# Tuning a minibinder against a Bacteroidota HTH-type transcriptional regulator

The target is a helix-turn-helix (HTH) type transcriptional regulator from Bacteroidota, possibly just one domain of the full protein. The binding site is a mostly helical surface where aromatic and aliphatic side chains are bordered by charged ones. Every structure and binding effect here is a computer prediction, and nothing has been measured.

Target sequence: MQLDEGKEKFILAWGKLALEWGVNKTMGQVHALLLVAHSPLSCDDIMKHLKISRGNANTTIRALQDWGIVYKHNIVGDRKDYFIGEKDVWQVFTHILLKRKQKELDPMIKMLQNVSTVEGKCEASDEFCKMIRDLKHFSTKADSMLETILRSKGNMLLGGFMRMGK

Starting binder, 77 residues: SRRERVISILDRAFAVAEEVLEKGDKEDALKVAVIALHMAFDFPFSLPSDDEDELERAERKAERILEILKKILESSQ

This is the structural model for those sequences.
């Protein structure tokens, strides 16, 4: 397989994988392009390679920067903006997990806590109250798991004695 | 009830996932992270349902997740 063919295959596959992680396909493709590029790329370079509009490219680059998986790369004396991708796959995934936790899971847990504590008189037999308790139980377990993953870096998964107490 | 069974299966799945995180390497941690993403973000809207077909689908999905996690745990040993 030629190098350029391998890069294009990677870009397409990474874009599809990004969808499974809850990341927009275009975001995955832009990130993958930045990973395989020999040098930082400008917005125009990204537009040309992926054949997307300037608006789409700019919006996508901003989103990737907000997620912490793409960085602006400054070249002294050059006024053009260039971009590079985070190359550590573990960091990429943990940044994606953190963003989804913050935007989706944390607000859900806060809402469930507020509903269950504000009422104060939630009877165990009430079907609504039972549903709220079940959702809170599940969401809290999911959050605990995500926190464990977010704190994990290679060797830290085996440093178990401090984590066994959780 | 079927909802109770789904929650029970997911509780077991989280326990197995935690064991993989304790015993596994970076690759196992990544596999568990992907699965945990699915557990955390796929089930919250299925569990409140009174639709038995929707709950049945959730149960089968939870069982598949538990099976996958057990296989990962076996290979990490």
């Amino acid at each position: 397989m030629q190098l350029d063919e391998g890069k294009e295959k990677f870009i397409l596959a990474w874009g599809k994988l990004a969808l499974e992680w809850g990341v927009n396909k275009t975001m995955g493709q832009v990130h993958a392009l930045l990973l395989v590029a020999h040098s930082p790329l400008s917005c125009d370079d990204i537009m040309k390679h992926l054949k997307i509009s300037r608006g789409n490219a700019n919006t996508t680059i901003r989103a990737l920067q907000d997620w912490g998986i793409v960085y602006k790369h400054n070249i002294v004396g050059d006024r053009k903006d260039y971009f590079i991708g985070e190359k550590d796959v573990w960091q990429v995934f943990t940044h994606i997990l953190l963003k989804r936790k913050q935007k989706e899971l944390d607000p859900m847990i806060k809402m469930l806590q507020n509903v269950s504590t504000v009422e104060g008189k939630c009877e165990a037999s009430d079907e609504f109250c039972k549903m709220i308790r079940d959702l809170k139980h599940f969401s809290t377990k999911a959050d605990s798991m995500l926190e464990t993953i977010l704190r994990s870096k290679g060797n830290m998964l085996l440093g178990g004695f401090m984590r066994m107490g959780k | 009830s079927r909802r109770e069974r789904v929650i029970s299966i997911l509780d077991r799945a989280f326990a197995v996932a935690e064991e993989v995180l304790e015993k596994g390497d970076k690759e196992d941690a990544l596999k568990v992270a992907v699965i945990a993403l699915h557990m955390a973000f796929d089930f919250p809207f299925s569990l409140p349902s009174d639709d038995e077909d929707e709950l049945e689908r959730a149960e089968r999905k939870a069982e598949r997740i538990l099976e996958i996690l057990k296989k990962i745990l076996e290979s990490s040993q």

The binder meets the site with two helices. Helix 1 runs along target residues K130 to I149, making salt bridges near its start and hydrophobic contacts further on. Helix 2 extends from target W90 and F93, past L97, to F138 and L135.

Each step applies script-chosen substitutions to the working design, meaning the best one so far. Substitutions always refer to binder residues.

## 1. F14Y and A40N

The F14Y/A40N variant's predicted grip on the target is looser than before. In the working design, F14 on helix 1 nestles among target F138, K141, A142 and M145, while A40 on helix 2 grazes F138, A142 and L146.

The variant cannot be placed reliably, so its contacts are unknown. Both substitutions bring polar groups into a largely greasy area, where they may shed water without finding a hydrogen-bond partner. Either could be responsible.

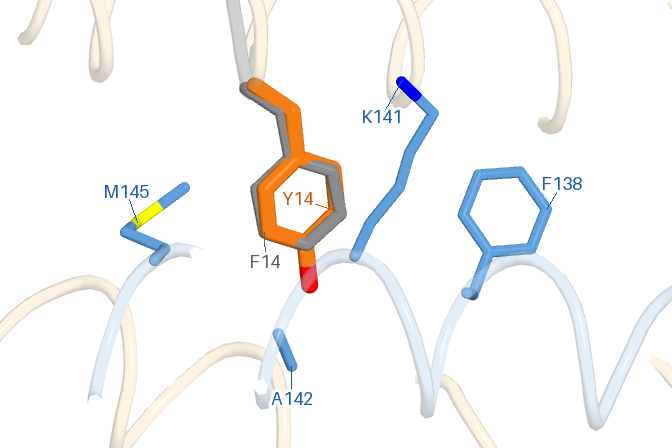
F14Y beside target F138, K141, A142 and M145, with the old side chain in gray, the new one in orange and target residues in blue. The close-ups each come from a single predicted structure, whose polar contacts are dashed; the text goes by what most predictions agree on, which may be fewer bonds.

## 2. I7H and D11T

Carrying I7H and D11T, the binder is predicted to underperform the working design. Both positions are on helix 1. I7 rests against target D134, and D11 hydrogen-bonds to H137 and forms a salt bridge with K141.

No trustworthy complex emerges for the variant. Threonine lacks the charge for that salt bridge and is less comfortable in a helix, while histidine replaces a nonpolar surface with a polar ring. The pairing hides which matters more.

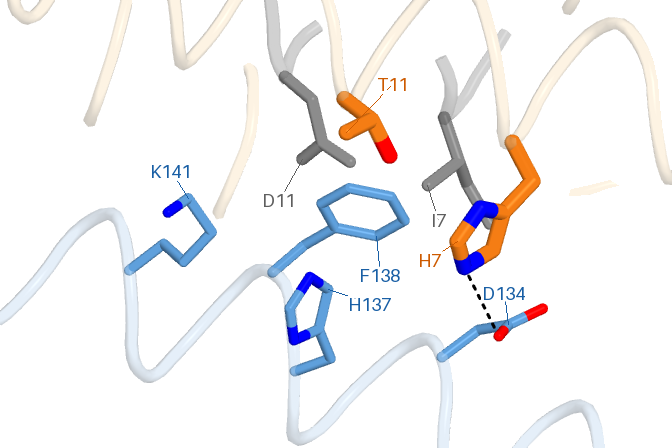
I7H and D11T with target D134, H137, F138 and K141.

## 3. L37V

From what the model says, L37V likely has little effect on binding. L37, on helix 2, lies against target W21 and L97, whereas the shorter valine touches F93. Elsewhere, binder R3 reaches target M131, and binder E4 comes close to the like-charged D134.

Valine seems to trade one hydrophobic contact surface for another, suggesting some latitude in shape here. The working design keeps leucine.

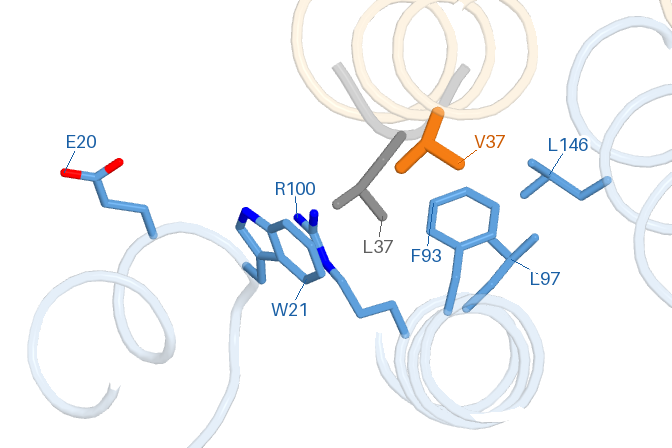
L37V among target E20, W21, F93, L97, R100 and L146.

## 4. M39Y and L47A

The computed verdict on M39Y with L47A is strongly detrimental. On helix 2, M39 only brushes target F138, but L47 sits against both L135 and F138.

The variant's position on the target is uncertain. Alanine would remove most of the hydrophobic surface at 47, and tyrosine would put a rigid ring where a flexible chain fits. A cavity, crowding or both could explain the loss.

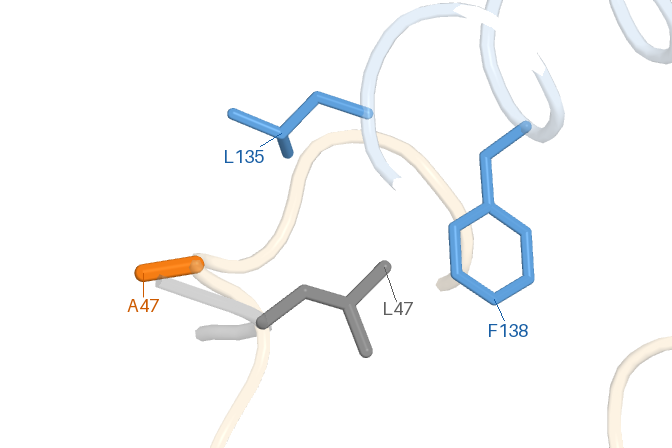
L47A next to target L135 and F138.

## 5. E18R and P44K

Together, E18R and P44K bring a large predicted loss in complex formation. E18 on helix 1 leans on target M145, and P44 on helix 2 fits against M108 and F138.

The model finds no convincing arrangement for the variant. Both new side chains are long and positively charged, a poor match for those nonpolar partners. Lysine also gives up proline's compact ring and backbone constraint, though neither substitution is tested alone.

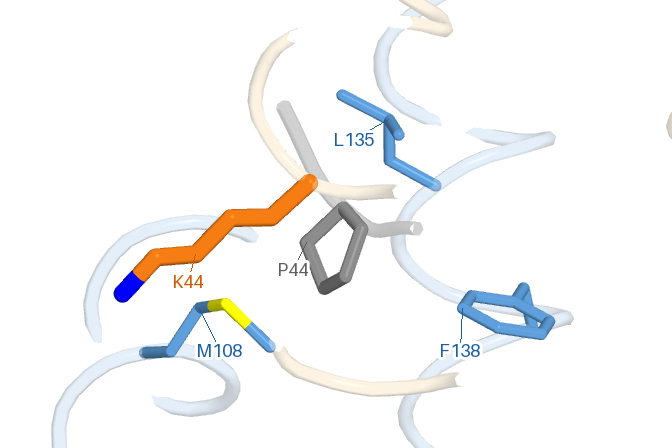
P44K with target M108, L135 and F138.

## 6. F14W and K23E

For the F14W/K23E variant, predicted affinity declines. F14 occupies the patch formed by target F138, K141, A142 and M145. K23, also on helix 1, has no lasting contact with the target.

There is no dependable structure to inspect. Tryptophan may be too bulky for the space phenylalanine fills, but the charge reversal at 23 could also affect the binder's own stability or its attraction to the target.

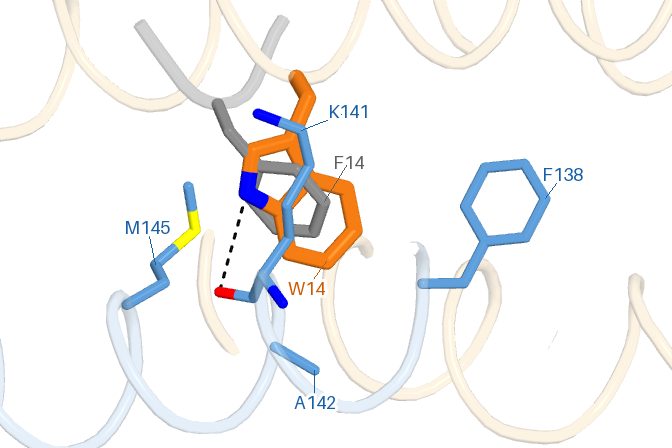
F14W against target F138, K141, A142 and M145.

## 7. A33E and M39F

With A33E and M39F, the modelled hold on the target loosens. Both are on helix 2, where A33 tucks against target F93 and I149, and M39 skims F138.

The variant's binding mode is unresolved. Glutamate would push a larger, charged group between hydrophobic residues, which is usually costly. Phenylalanine might fit poorly at 39, as tyrosine might in step 4, but both rings arrive alongside another substitution.

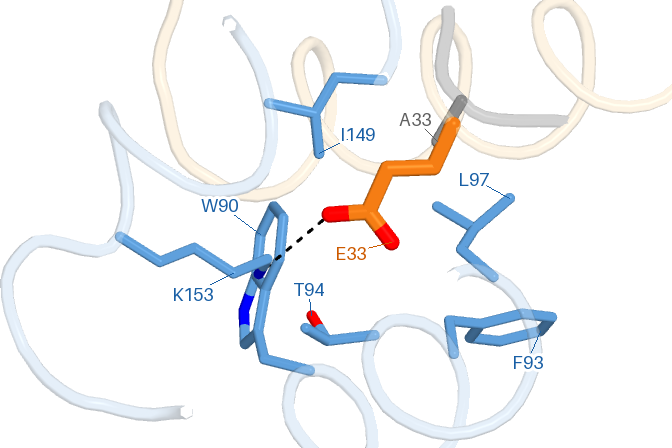
A33E amid target W90, F93, T94, L97, I149 and K153.

## 8. P48A and D50S

The binder with P48A and D50S is predicted to outperform the working design by a wide margin. P48, on helix 2, touches target M131 and L135, and alanine retains only L135. Loop position 50 makes no persistent target contact as either aspartate or serine. Meanwhile, binder R3 settles against target M131 and D134, although binder E4 also approaches D134, a like charge.

The local contacts do not explain so large a gain. Removing proline may relax the backbone, or removing aspartate may ease repulsion from acidic target residues. Both substitutions enter the working design.

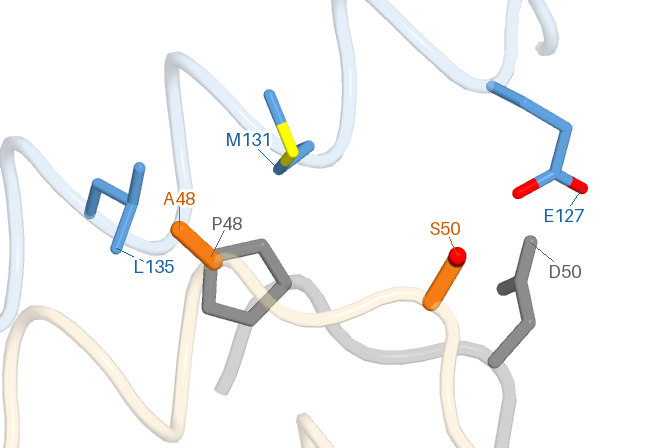
P48A and D50S with target E127, M131 and L135.

## 9. E18S and A40V

The model suggests that E18S with A40V likely enhances binding. By now, E18 on helix 1 makes only glancing contact with target M145, and serine makes none consistently. On helix 2, A40 touches target L146, while valine reaches both A142 and L146.

Binder R3 gains a salt bridge to target D134, and binder L30 picks up V89. In exchange, binder A33 loses F93 and I149, and V34 loses W21. Valine plausibly fills a hydrophobic gap, which would also fit the setback with polar asparagine in step 1, but E18S may contribute. Both are carried forward.

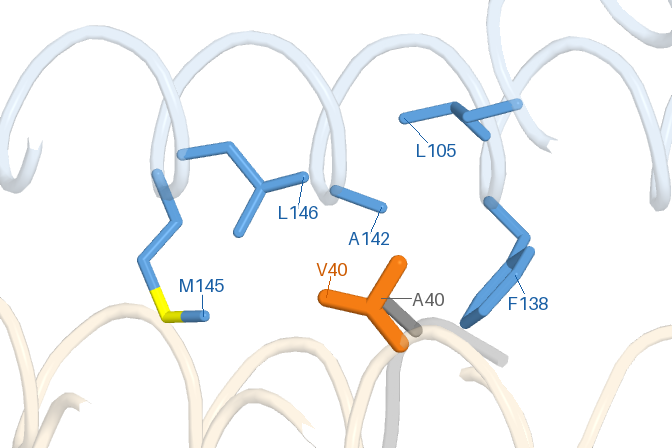
A40V among target L105, F138, A142, M145 and L146.

## 10. R3Y and F14I

R3Y with F14I comes out as strongly detrimental in the prediction. On helix 1, tyrosine keeps R3's contact with target M131 but loses D134, salt bridge included. Isoleucine keeps F14's contacts with F138, K141 and M145 but misses A142.

Other binder residues shift too: D11 no longer rests against target H137, F43 leaves F138, and P44 leaves M108. New contacts from binder K26 to target M156 and V40 to L105 apparently do not compensate. The lost charge pair and poorer filling at 14 are both plausible causes.

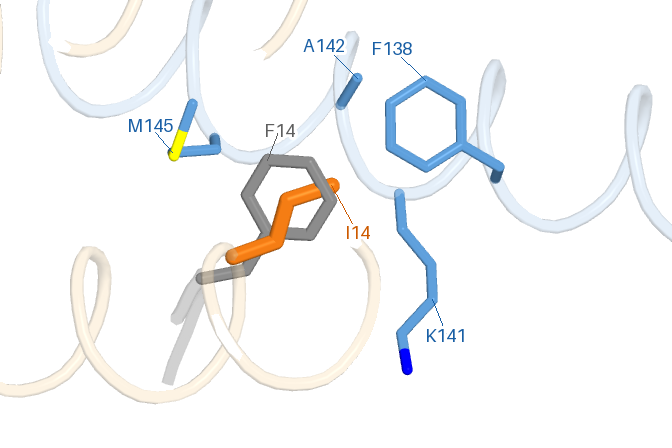
F14I beside target F138, K141, A142 and M145.

## 11. A29L

A29L makes no appreciable difference to predicted complex formation. A29, early in helix 2, touches target W90 and M156, while leucine touches only W90.

This position near the edge of the site seems to accept a larger side chain without rewarding it. Alanine stays in the working design.

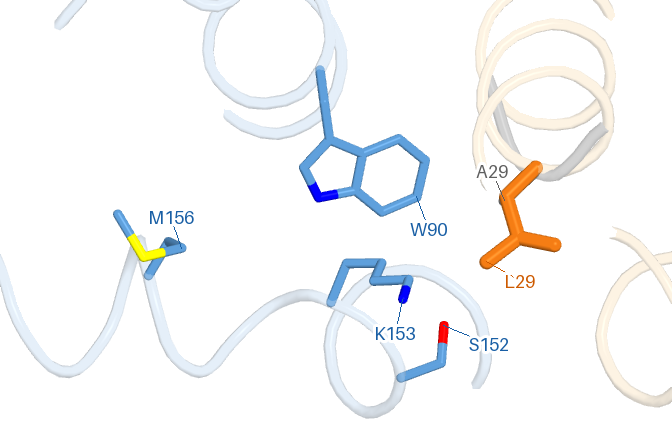
A29L near target W90, S152, K153 and M156.

## 12. F41L

For F41L, predicted affinity declines sharply. F41 on helix 2 lies against target R100, E104 and L146, and leucine keeps R100 and E104 but falls short of L146. Binder A36 gains target M145, while the distant binder R3 loses M131 and its salt bridge to D134.

This single substitution shows that hydrophobicity alone is insufficient in the model. The ring probably provides the reach and flat surface to span the pocket, and losing it may alter how the whole binder sits.

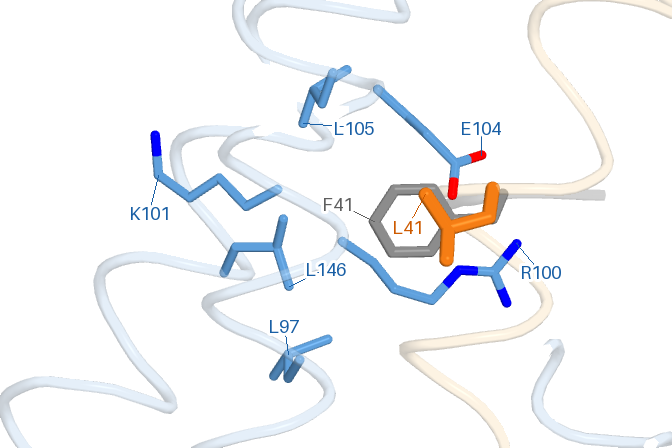
F41L among target L97, R100, K101, E104, L105 and L146.

## 13. A17G

The A17G variant's computed grip on the target is tighter than before. Position 17 on helix 1 only grazes target M145, as either alanine or glycine. The gains appear elsewhere: binder L21 and G24 form backbone hydrogen bonds with target K153, and binder A29 comes against the same lysine.

Glycine usually destabilizes a helix, but here removing a methyl group may let the end of helix 1 and the following loop settle closer to the target. A17G joins the working design.

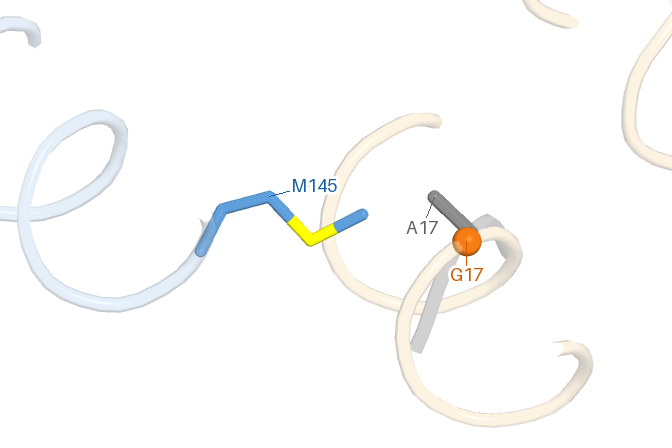
A17G next to target M145.

## 14. G24F and A36Q

With G24F and A36Q, the binder is expected to fall far short of the working design. G24, in the loop between helices 1 and 2, makes a backbone hydrogen bond with target K153. A36 on helix 2 sits against target L97.

The variant has no reliable placement. Phenylalanine may disfavor a turn that glycine adopts easily, while glutamine adds bulk and polarity beside a leucine. Their effects cannot be separated.

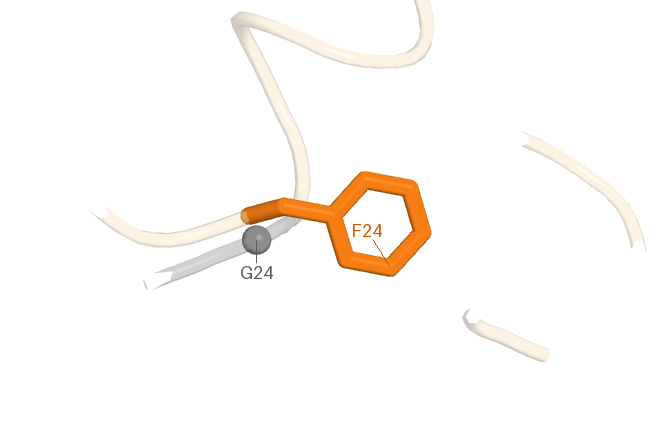
G24F, with no target residue near enough to be drawn.

## 15. G17R

According to the model, G17R likely diminishes binding severely. Glycine makes only marginal contact with target M145, and the arginine variant yields no credible complex.

Predictions at this helix 1 position favor glycine over alanine and strongly disfavor arginine. That order suggests limited space, with a long charged side chain especially unwelcome near the target's hydrophobic surface.

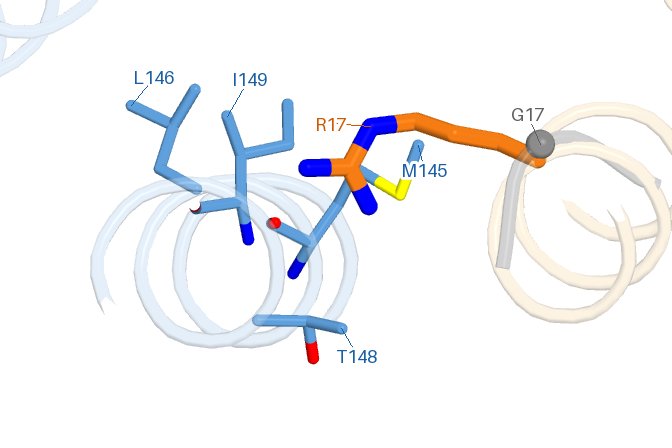
G17R laid onto the earlier design's pose, with target M145, L146, T148 and I149.

## 16. L37N and V40S

The predicted verdict on L37N with V40S is detrimental. On helix 2, L37 now contacts target W21, F93 and L97. Asparagine keeps W21 and adds a hydrogen bond to R100, but loses F93 and L97. Serine retains V40's contact with L146 but loses A142.

Binder V34 gains target W21, while binder V32 loses I149 and A36 loses L97. The new hydrogen bond apparently cannot repay the lost hydrophobic contact, although the cost cannot be divided between the substitutions. The working design is unchanged.

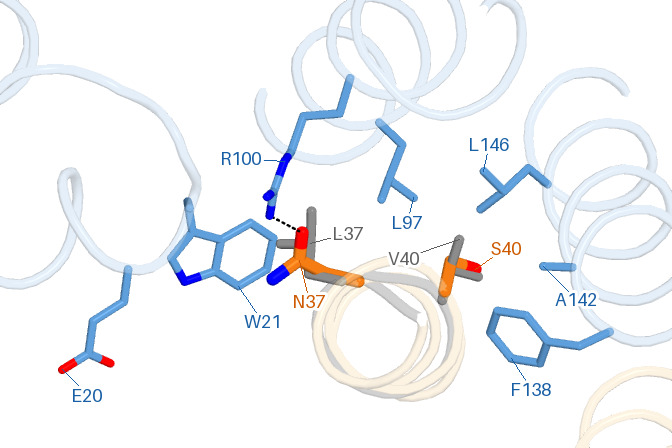
L37N and V40S with target E20, W21, L97, R100, F138, A142 and L146.

## The resulting design

The best design is the one from step 13, carrying A17G, E18S, A40V, P48A and D50S. It is predicted to bind far better than the start, with a confidently modelled interface.

Final sequence: SRRERVISILDRAFAVGSEVLEKGDKEDALKVAVIALHMVFDFPFSLASSDEDELERAERKAERILEILKKILESSQ

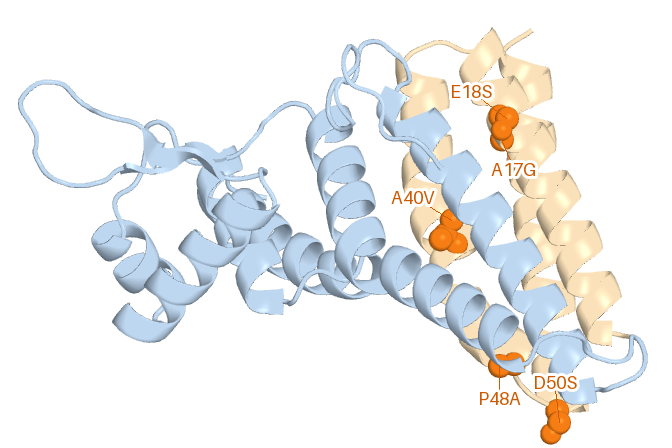
The whole final complex, with the target in pale blue, the binder in pale orange and side chains that differ from the start as orange spheres.

## What this target wants from a binder

The predictions favor a well-fitted hydrophobic core. The clearest requirement is at binder 41, where phenylalanine spans target R100, E104 and L146 and leucine does much worse. Position 37 accepts leucine or valine near target F93. Paired substitutions also support phenylalanine at 14, valine at 40 against target A142 and L146, and P44 and L47 around target F138. Binder L10, L21 and L30 extend this surface but are untested.

At the rim, the favored design pairs binder R3 with target D134, E4 with K130, D11 with H137, and K26 with D88. Glycine is preferred at 17, and the backbone at 21 and 24 engages target K153. Alanine at 48 and serine at 50 are favored together, for reasons the contacts leave open.

The predictions argue against arginine at 17 and trimming the ring at 41. With less certainty, since these substitutions come in pairs, they also discourage polar or charged side chains at 33, 36, 37, 40 and 44, aromatic rings at 24 and 39, and replacing F14.